Q: A lysine at the end of a helix juts from a site on 2,4-dihydroxyhept-2-ene-1,7-dioic acid aldolase, a bacterial protein.

The target is: MADLRGARPMQTEATVATQHGALYIKKLCRHFGHKVPVQRADNKARIEFPFGDCRIVVDDNHVHFTMTVAAPDDLSRAEQVVADHFVRMATHDQPQVVWNRSRS

The starting antibody Fv is: VH: EVQLVESGGGLVQPDGSLRLSCAVSGYSITSGYGWNWIRQTPGKGLEWVASVYPDGSTYYNPSVKGRITISRDGSKNTFYLQMNSLRAEDTAVYYCAKGKQSSSSLILDVWGQGTLVTVSS VL: DIQLTQSPSSLSASVGDRVTITCRASKSVDNPYFANLNWYQQKPGRAPKLLIYAARYLQSGVPSRFSGSGSGTHFTLTISSLQPEDFATYYCQQGEDKPWTFGQGTKVEIK

Structure prediction before any mutation:
Amino acid sequence: MADLRGARPMQTEATVATQHGALYIKKLCRHFGHKVPVQRADNKARIEFPFGDCRIVVDDNHVHFTMTVAAPDDLSRAEQVVADHFVRMATHDQPQVVWNRSRS
Amino acid sequence: EVQLVESGGGLVQPDGSLRLSCAVSGYSITSGYGWNWIRQTPGKGLEWVASVYPDGSTYYNPSVKGRITISRDGSKNTFYLQMNSLRAEDTAVYYCAKGKQSSSSLILDVWGQGTLVTVSS
Amino acid sequence: DIQLTQSPSSLSASVGDRVTITCRASKSVDNPYFANLNWYQQKPGRAPKLLIYAARYLQSGVPSRFSGSGSGTHFTLTISSLQPEDFATYYCQQGEDKPWTFGQGTKVEIK
Repeated sequence: MADLRGARPMQTEATVATQHGALYIKKLCRHFGHKVPVQRADNKARIEFPFGDCRIVVDDNHVHFTMTVAAPDDLSRAEQVVADHFVRMATHDQPQVVWNRSRS
Repeated sequence: EVQLVESGGGLVQPDGSLRLSCAVSGYSITSGYGWNWIRQTPGKGLEWVASVYPDGSTYYNPSVKGRITISRDGSKNTFYLQMNSLRAEDTAVYYCAKGKQSSSSLILDVWGQGTLVTVSS
Repeated sequence: DIQLTQSPSSLSASVGDRVTITCRASKSVDNPYFANLNWYQQKPGRAPKLLIYAARYLQSGVPSRFSGSGSGTHFTLTISSLQPEDFATYYCQQGEDKPWTFGQGTKVEIK
């Protein structure tokens, strides 16, 4: 929904370097699936949070996150929830998650 | 659009049995979300009764456990509430409702219109 | 079981008024991702209708004059400018711990 105060970032993304992405996303999806809807097929996943939608694509060397949030004020929470839980699952190489924000 | 329609309510004697049906259109009951029964009385207000999920798992309010069974039939896109050993306190309007979230969370985004069950002596 | 207590039990207000309803939970309804406290509107003879989910998110098709806030055990539903069609009973509901429970309702009457 458009905000009367003008356009603010409603989308964020991160590309995380790891060779263990398939394992990490499997663990992450199992973890979130206890509370929120999760769809996972092949190298892709979708996690439906109340604050927004998180889409994940895994390749051999990276995990790609794209999130669109319900309101601009939710971006920081969305980033923190996903990154904190991903890092906890990422026990083999402890990768860093760096978010880049954009308008949706 | 998703629509839910309850049927099967009516008058029943104590210790009797009744089966409620919820016909769902616009969404497959074997997809994604949970399917729920909620009941309402003037005295107790709104009360969650039972849920069934696409993986077949079921959950019940302890107040009705052992007497009530929720089930589904994907070929008819319909889910059911079988009520046995009915008591006066089971008198209520029964709603079926669609969940918006996973099995460990309840958020009810689409409701039927309700069906009245009356248990009388 | 988590008990939900709404305040007030009933109120009467004029069109255009700002209305606030509170819901207090006997223990936290938060999980690490969101607060599972939801708000429903019910008009006489009708089924409940979801207004606000996860404490603060507006359900599709619900007017923006409705908003929610809160976390933990204390939550509010606000109607910023009451309209004639807002005559109804409002319920909070926690979806965090089974058995999932509802508040007793707050009846809003238009003067």

How do they meet?

A: Every structure here is computed, as is every verdict on whether binding rises, falls or holds. H: and L: mark the antibody's heavy and light chains, each numbered sequentially; unprefixed residues are the target's. That lysine, Lys35, lies between CDR-H3, CDR-L1 and CDR-L3, while CDR-L2 covers Pro50, Phe51 and Asp74.

Q: Which way is arginine in place of H:Ile107 predicted to shift affinity?

A: Neither way; it is likely about unchanged. Neither residue touches the target steadily. Elsewhere, L:Glu96 gains a backbone hydrogen bond to Lys35, and H:Tyr33 leaves Pro37. The starting design remains the baseline.

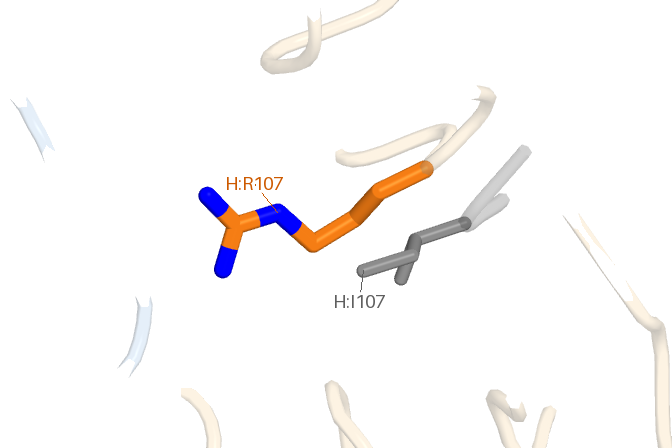
Arginine in place of H:Ile107, with no target residue near enough to draw; close-ups show old side chains gray, new ones orange and target residues blue. Each close-up shows one of several predicted models, with close polar atoms joined by dashes; the text counts only contacts that most of the models share.

Q: With glutamine in place of H:Ser104 and tryptophan in place of L:Tyr57, does predicted binding go down?

A: Yes, sharply. The serine hydrogen-bonds to the His34 backbone; the tyrosine lies against Pro50, Phe51 and Ala70 and hydrogen-bonds to Asp74. The variant cannot be placed reliably. Either larger side chain might crowd the interface.

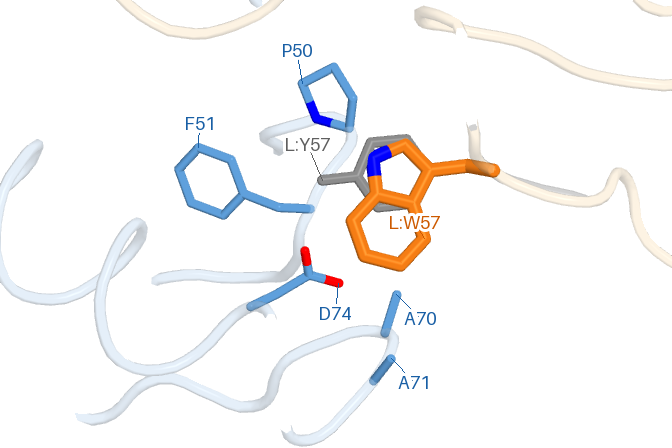
Tryptophan in place of L:Tyr57, overlaid on the earlier pose beside Pro50, Phe51, Ala70 and Asp74.

Q: Is weaker binding predicted with threonine in place of H:Ser102?

A: No, comparable binding is expected. Serine in this CDR-H3 position hydrogen-bonds to the backbone of His34, Lys35 and Val36. Threonine keeps only the His34 bond but adds packing against Lys35 and Pro37, apparently an even trade. The baseline stands.

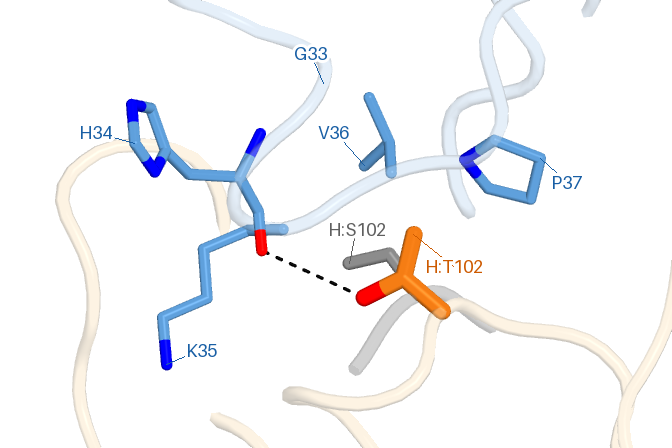
Threonine in place of H:Ser102, beside His34, Lys35, Val36 and Pro37.

Q: Is tyrosine in place of L:Asn31 a predicted upgrade or downgrade?

A: A downgrade. This CDR-L1 asparagine rests against Lys35, and with tyrosine the binding arrangement becomes uncertain. The ring may be too bulky there.

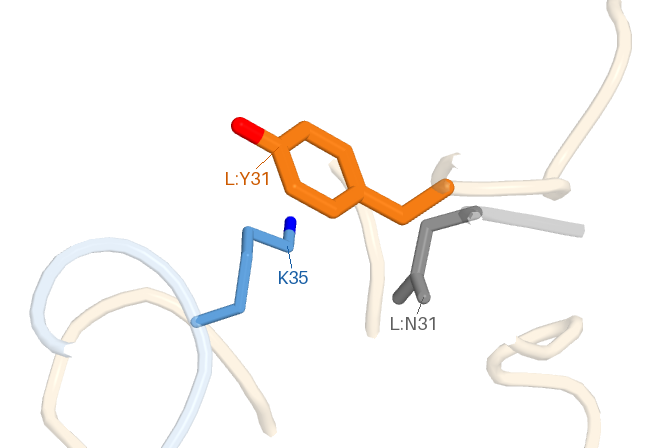
Tyrosine in place of L:Asn31, beside Lys35.

Q: True or false: serine in place of H:Tyr33, with aspartate in place of L:Tyr57, is expected to cost binding.

A: True, a great deal, and no dependable pose emerges. H:Tyr33, in CDR-H1, normally touches Pro37 and hydrogen-bonds to Glu48. Both aromatic rings go, and the aspartate would bring negative charge near Asp74, so the blame cannot be divided.

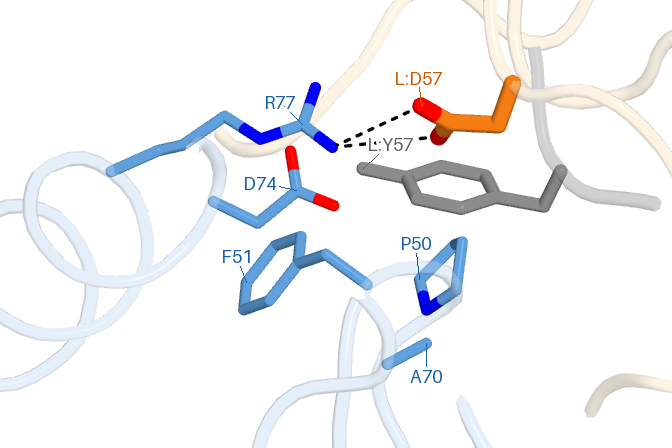
Aspartate in place of L:Tyr57, beside Pro50, Phe51, Ala70, Asp74 and Arg77.

Q: Predict the shift in affinity with threonine in place of H:Ser102 and arginine in place of H:Ile107 together.

A: Upward, likely, although each alone is neutral. Threonine lies along His34 through Pro37, while arginine still makes no steady contact. H:Ser105 gains packing on Lys35 and L:Glu96 a backbone bond to it, as H:Ser104 loses its His34 bond. Perhaps the pair reseats CDR-H3. This becomes the baseline.

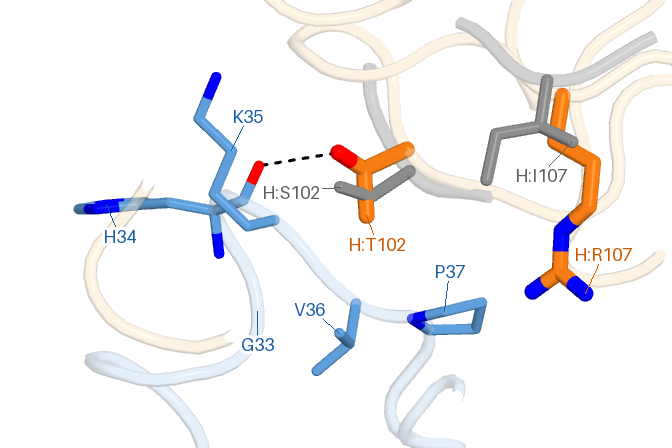
Threonine in place of H:Ser102 and arginine in place of H:Ile107, with His34, Lys35, Val36 and Pro37.

Q: After putting aspartate in place of both H:Ser104 and L:Tyr57, is binding expected to fall?

A: Yes, steeply. The serine's contact with Lys35 and the tyrosine's cover over Pro50 and Phe51 give way to an uncertain pose. Repulsion from Asp74 is plausible, but neither mutation is isolated.

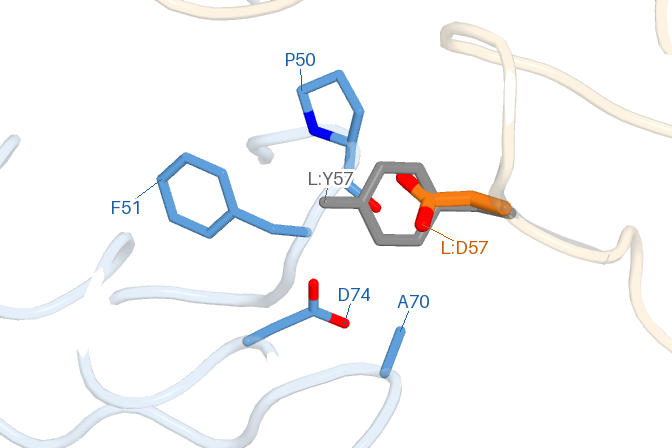
Aspartate in place of L:Tyr57, overlaid on the earlier pose beside Pro50, Phe51, Ala70 and Asp74.

Q: Is the variant with tyrosine in place of L:Ala54 expected to bind less well than the baseline?

A: Yes, much weaker binding is predicted. This CDR-L2 alanine sits against Pro50, and the variant finds no convincing fit. There is probably room for little more than a methyl group.

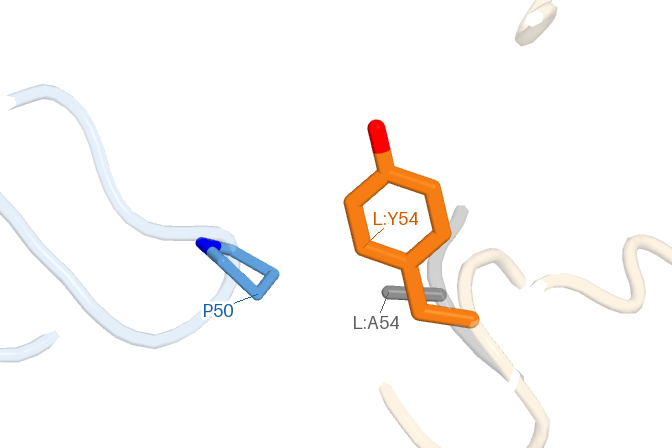
Tyrosine in place of L:Ala54, beside Pro50.

Q: Upgrade or downgrade: aspartate in place of H:Ser105?

A: A large predicted downgrade. The serine touches Lys35, but aspartate leaves the complex poorly defined despite offering an opposite charge. Lys35 already pairs with L:Glu96, so another carboxylate may be costly to bury.

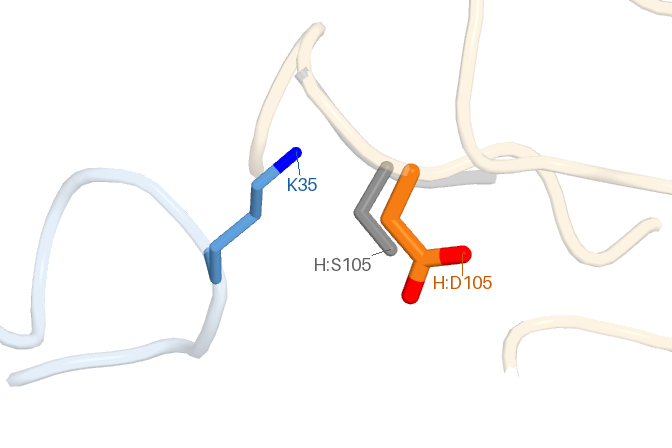
Aspartate in place of H:Ser105, beside Lys35.

Q: True or false: asparagine in place of H:Ser104, with leucine in place of L:Tyr33, is expected to lose binding.

A: False; a gain is predicted. Asparagine keeps the backbone bond to Lys35 and adds packing and a hydrogen bond with His34. Leucine gives up tyrosine's contacts with His31, Lys35, Arg77 and His85, but nestles against Phe32 and Phe49, which suit a nonpolar side chain. L:Phe34 also reaches Lys35. The mutations share the credit and enter the baseline together.

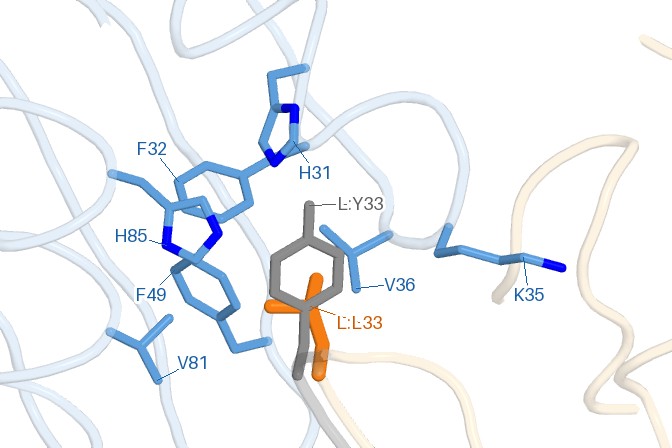
Leucine in place of L:Tyr33, among His31, Phe32, Lys35, Phe49 and His85.

Q: Where does predicted affinity move with alanine in place of H:Ser105?

A: Downward. Alanine touches Lys35 just as serine does, so the contacts do not explain it. Given the aspartate result, a small, uncharged hydroxyl side chain may suit this spot.

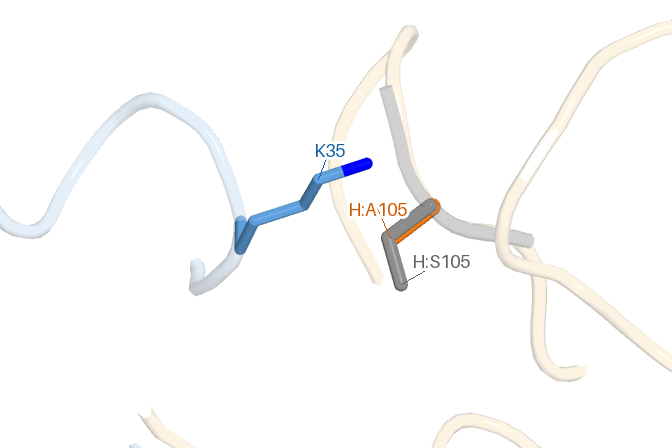
Alanine in place of H:Ser105, beside Lys35.

Q: Does modelled binding drop with arginine in place of L:Tyr57?

A: Yes, it drops. Arginine forms a salt bridge with Asp74 and still touches Pro50 and Phe51, but tyrosine's packing on Ala70 and Asp74 is lost, and H:Asn104 lets go of His34. Charge pairing apparently cannot replace the ring's fit.

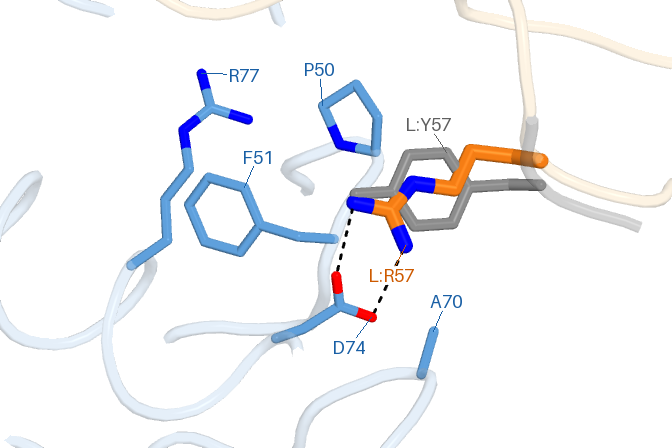
Arginine in place of L:Tyr57, beside Pro50, Phe51, Ala70 and Asp74.

Q: Would one expect threonine in place of L:Tyr57 to weaken binding?

A: Yes, a large loss is expected. Threonine only grazes Pro50, Phe51 and Ala70 and misses Asp74, probably being too short. The heavy chain loosens too: H:Tyr33 leaves Pro37, H:Lys100 loses a salt bridge with Glu48, and H:Asn104 its hydrogen bond to His34.

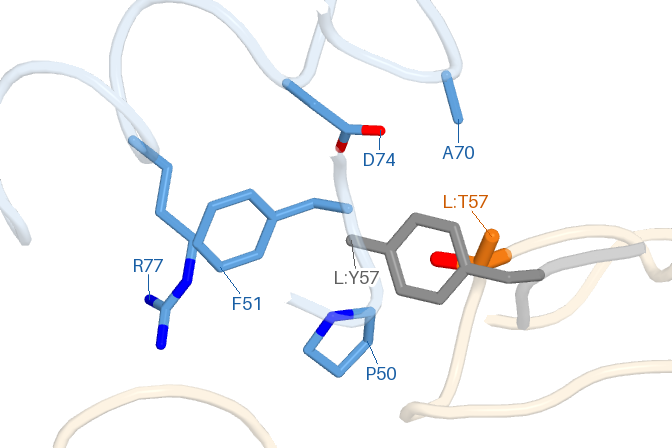
Threonine in place of L:Tyr57, beside Pro50, Phe51, Ala70 and Asp74.

Q: Is glutamate in place of L:Pro32 an upgrade or a downgrade?

A: A predicted upgrade. The CDR-L1 proline has no lasting target contact, whereas glutamate hydrogen-bonds to His31. Its carboxylate is a natural partner for histidine, which likely explains the gain. It joins the baseline.

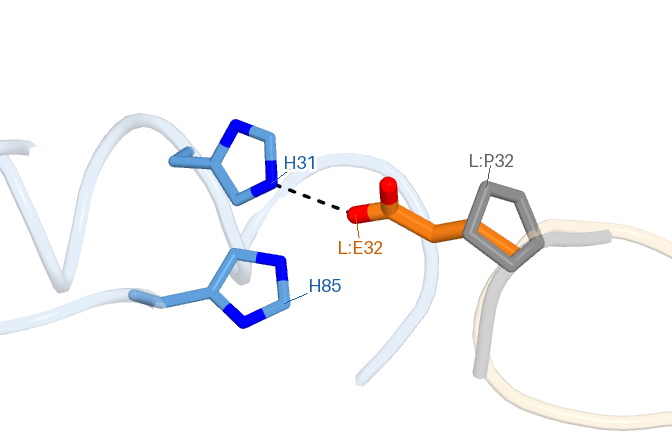
Glutamate in place of L:Pro32, beside His31 and His85.

Q: True or false: serine in place of H:Tyr59 is expected to sacrifice some binding.

A: False; predicted binding improves, and the mutation is kept. Neither residue at this CDR-H2 position steadily contacts the target, so the effect is presumably indirect. H:Ser105 gains a hydrogen bond to the Lys35 backbone, while L:Leu33 loses a contact with Val36.

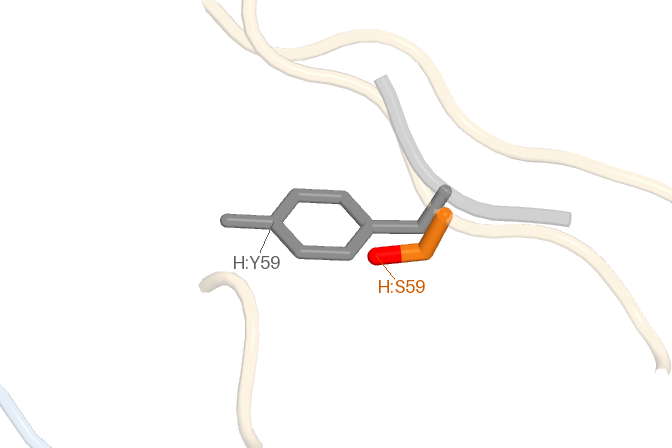
Serine in place of H:Tyr59, with no target residue near enough to draw.

Q: Which way does affinity go with aspartate in place of both L:Phe34 and L:Glu96?

A: Far downward, by prediction. The phenylalanine covers Val36 and Pro50, and the glutamate forms a salt bridge with Lys35; the variant has no trustworthy pose. Charge on a nonpolar patch, a shorter reach to Lys35, or both could be responsible.

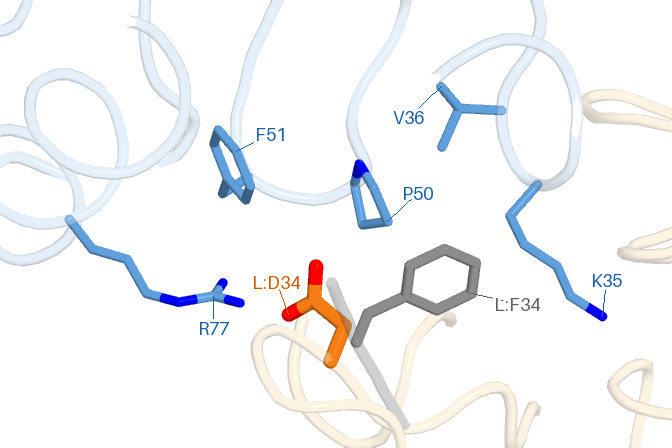
Aspartate in place of L:Phe34, overlaid on the earlier pose beside Lys35, Val36, Pro50 and Phe51.

Q: Which design comes out best?

A: The one carrying H:Ser59, H:Thr102, H:Asn104, H:Arg107, L:Glu32 and L:Leu33. It is predicted to bind far better than the start, with a confidently modelled interface.

Its sequence is: VH: EVQLVESGGGLVQPDGSLRLSCAVSGYSITSGYGWNWIRQTPGKGLEWVASVYPDGSTSYNPSVKGRITISRDGSKNTFYLQMNSLRAEDTAVYYCAKGKQTSNSLRLDVWGQGTLVTVSS VL: DIQLTQSPSSLSASVGDRVTITCRASKSVDNELFANLNWYQQKPGRAPKLLIYAARYLQSGVPSRFSGSGSGTHFTLTISSLQPEDFATYYCQQGEDKPWTFGQGTKVEIK

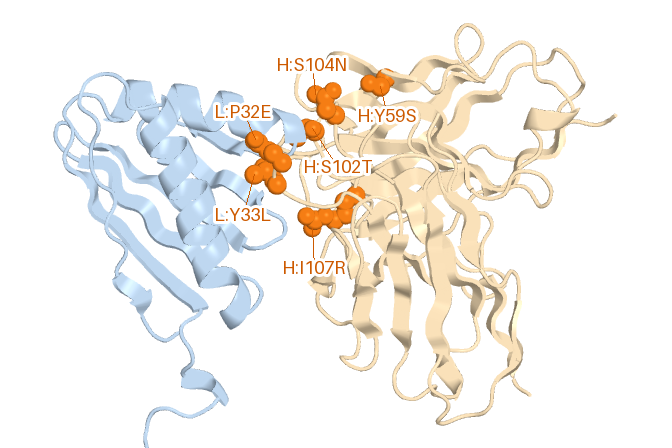
The final complex, with the target pale blue, the binder pale orange and side chains differing from the start as orange spheres.

Q: What does this target want from a binder?

A: The predictions favor compact, uncharged polar residues along His34 and Lys35, namely H:Thr102, H:Asn104, H:Ser105 and L:Asn31, with L:Glu96 supplying the salt bridge. Around Pro50 they favor close nonpolar packing from L:Phe34, a small L:Ala54, and L:Tyr57, whose hydroxyl also reaches Asp74 beside L:Arg56. L:Leu33 meets Phe32 and Phe49, L:Glu32 bonds to His31 and His85, and H:Tyr33 and H:Lys100 hold Glu48. Away from the contact surface, H:Ser59 appears helpful, as does H:Arg107 when paired with H:Thr102.

They disfavor bulky rings in place of L:Asn31 or L:Ala54, aspartate or alanine in place of H:Ser105, and trading L:Tyr57 for a short or charged side chain.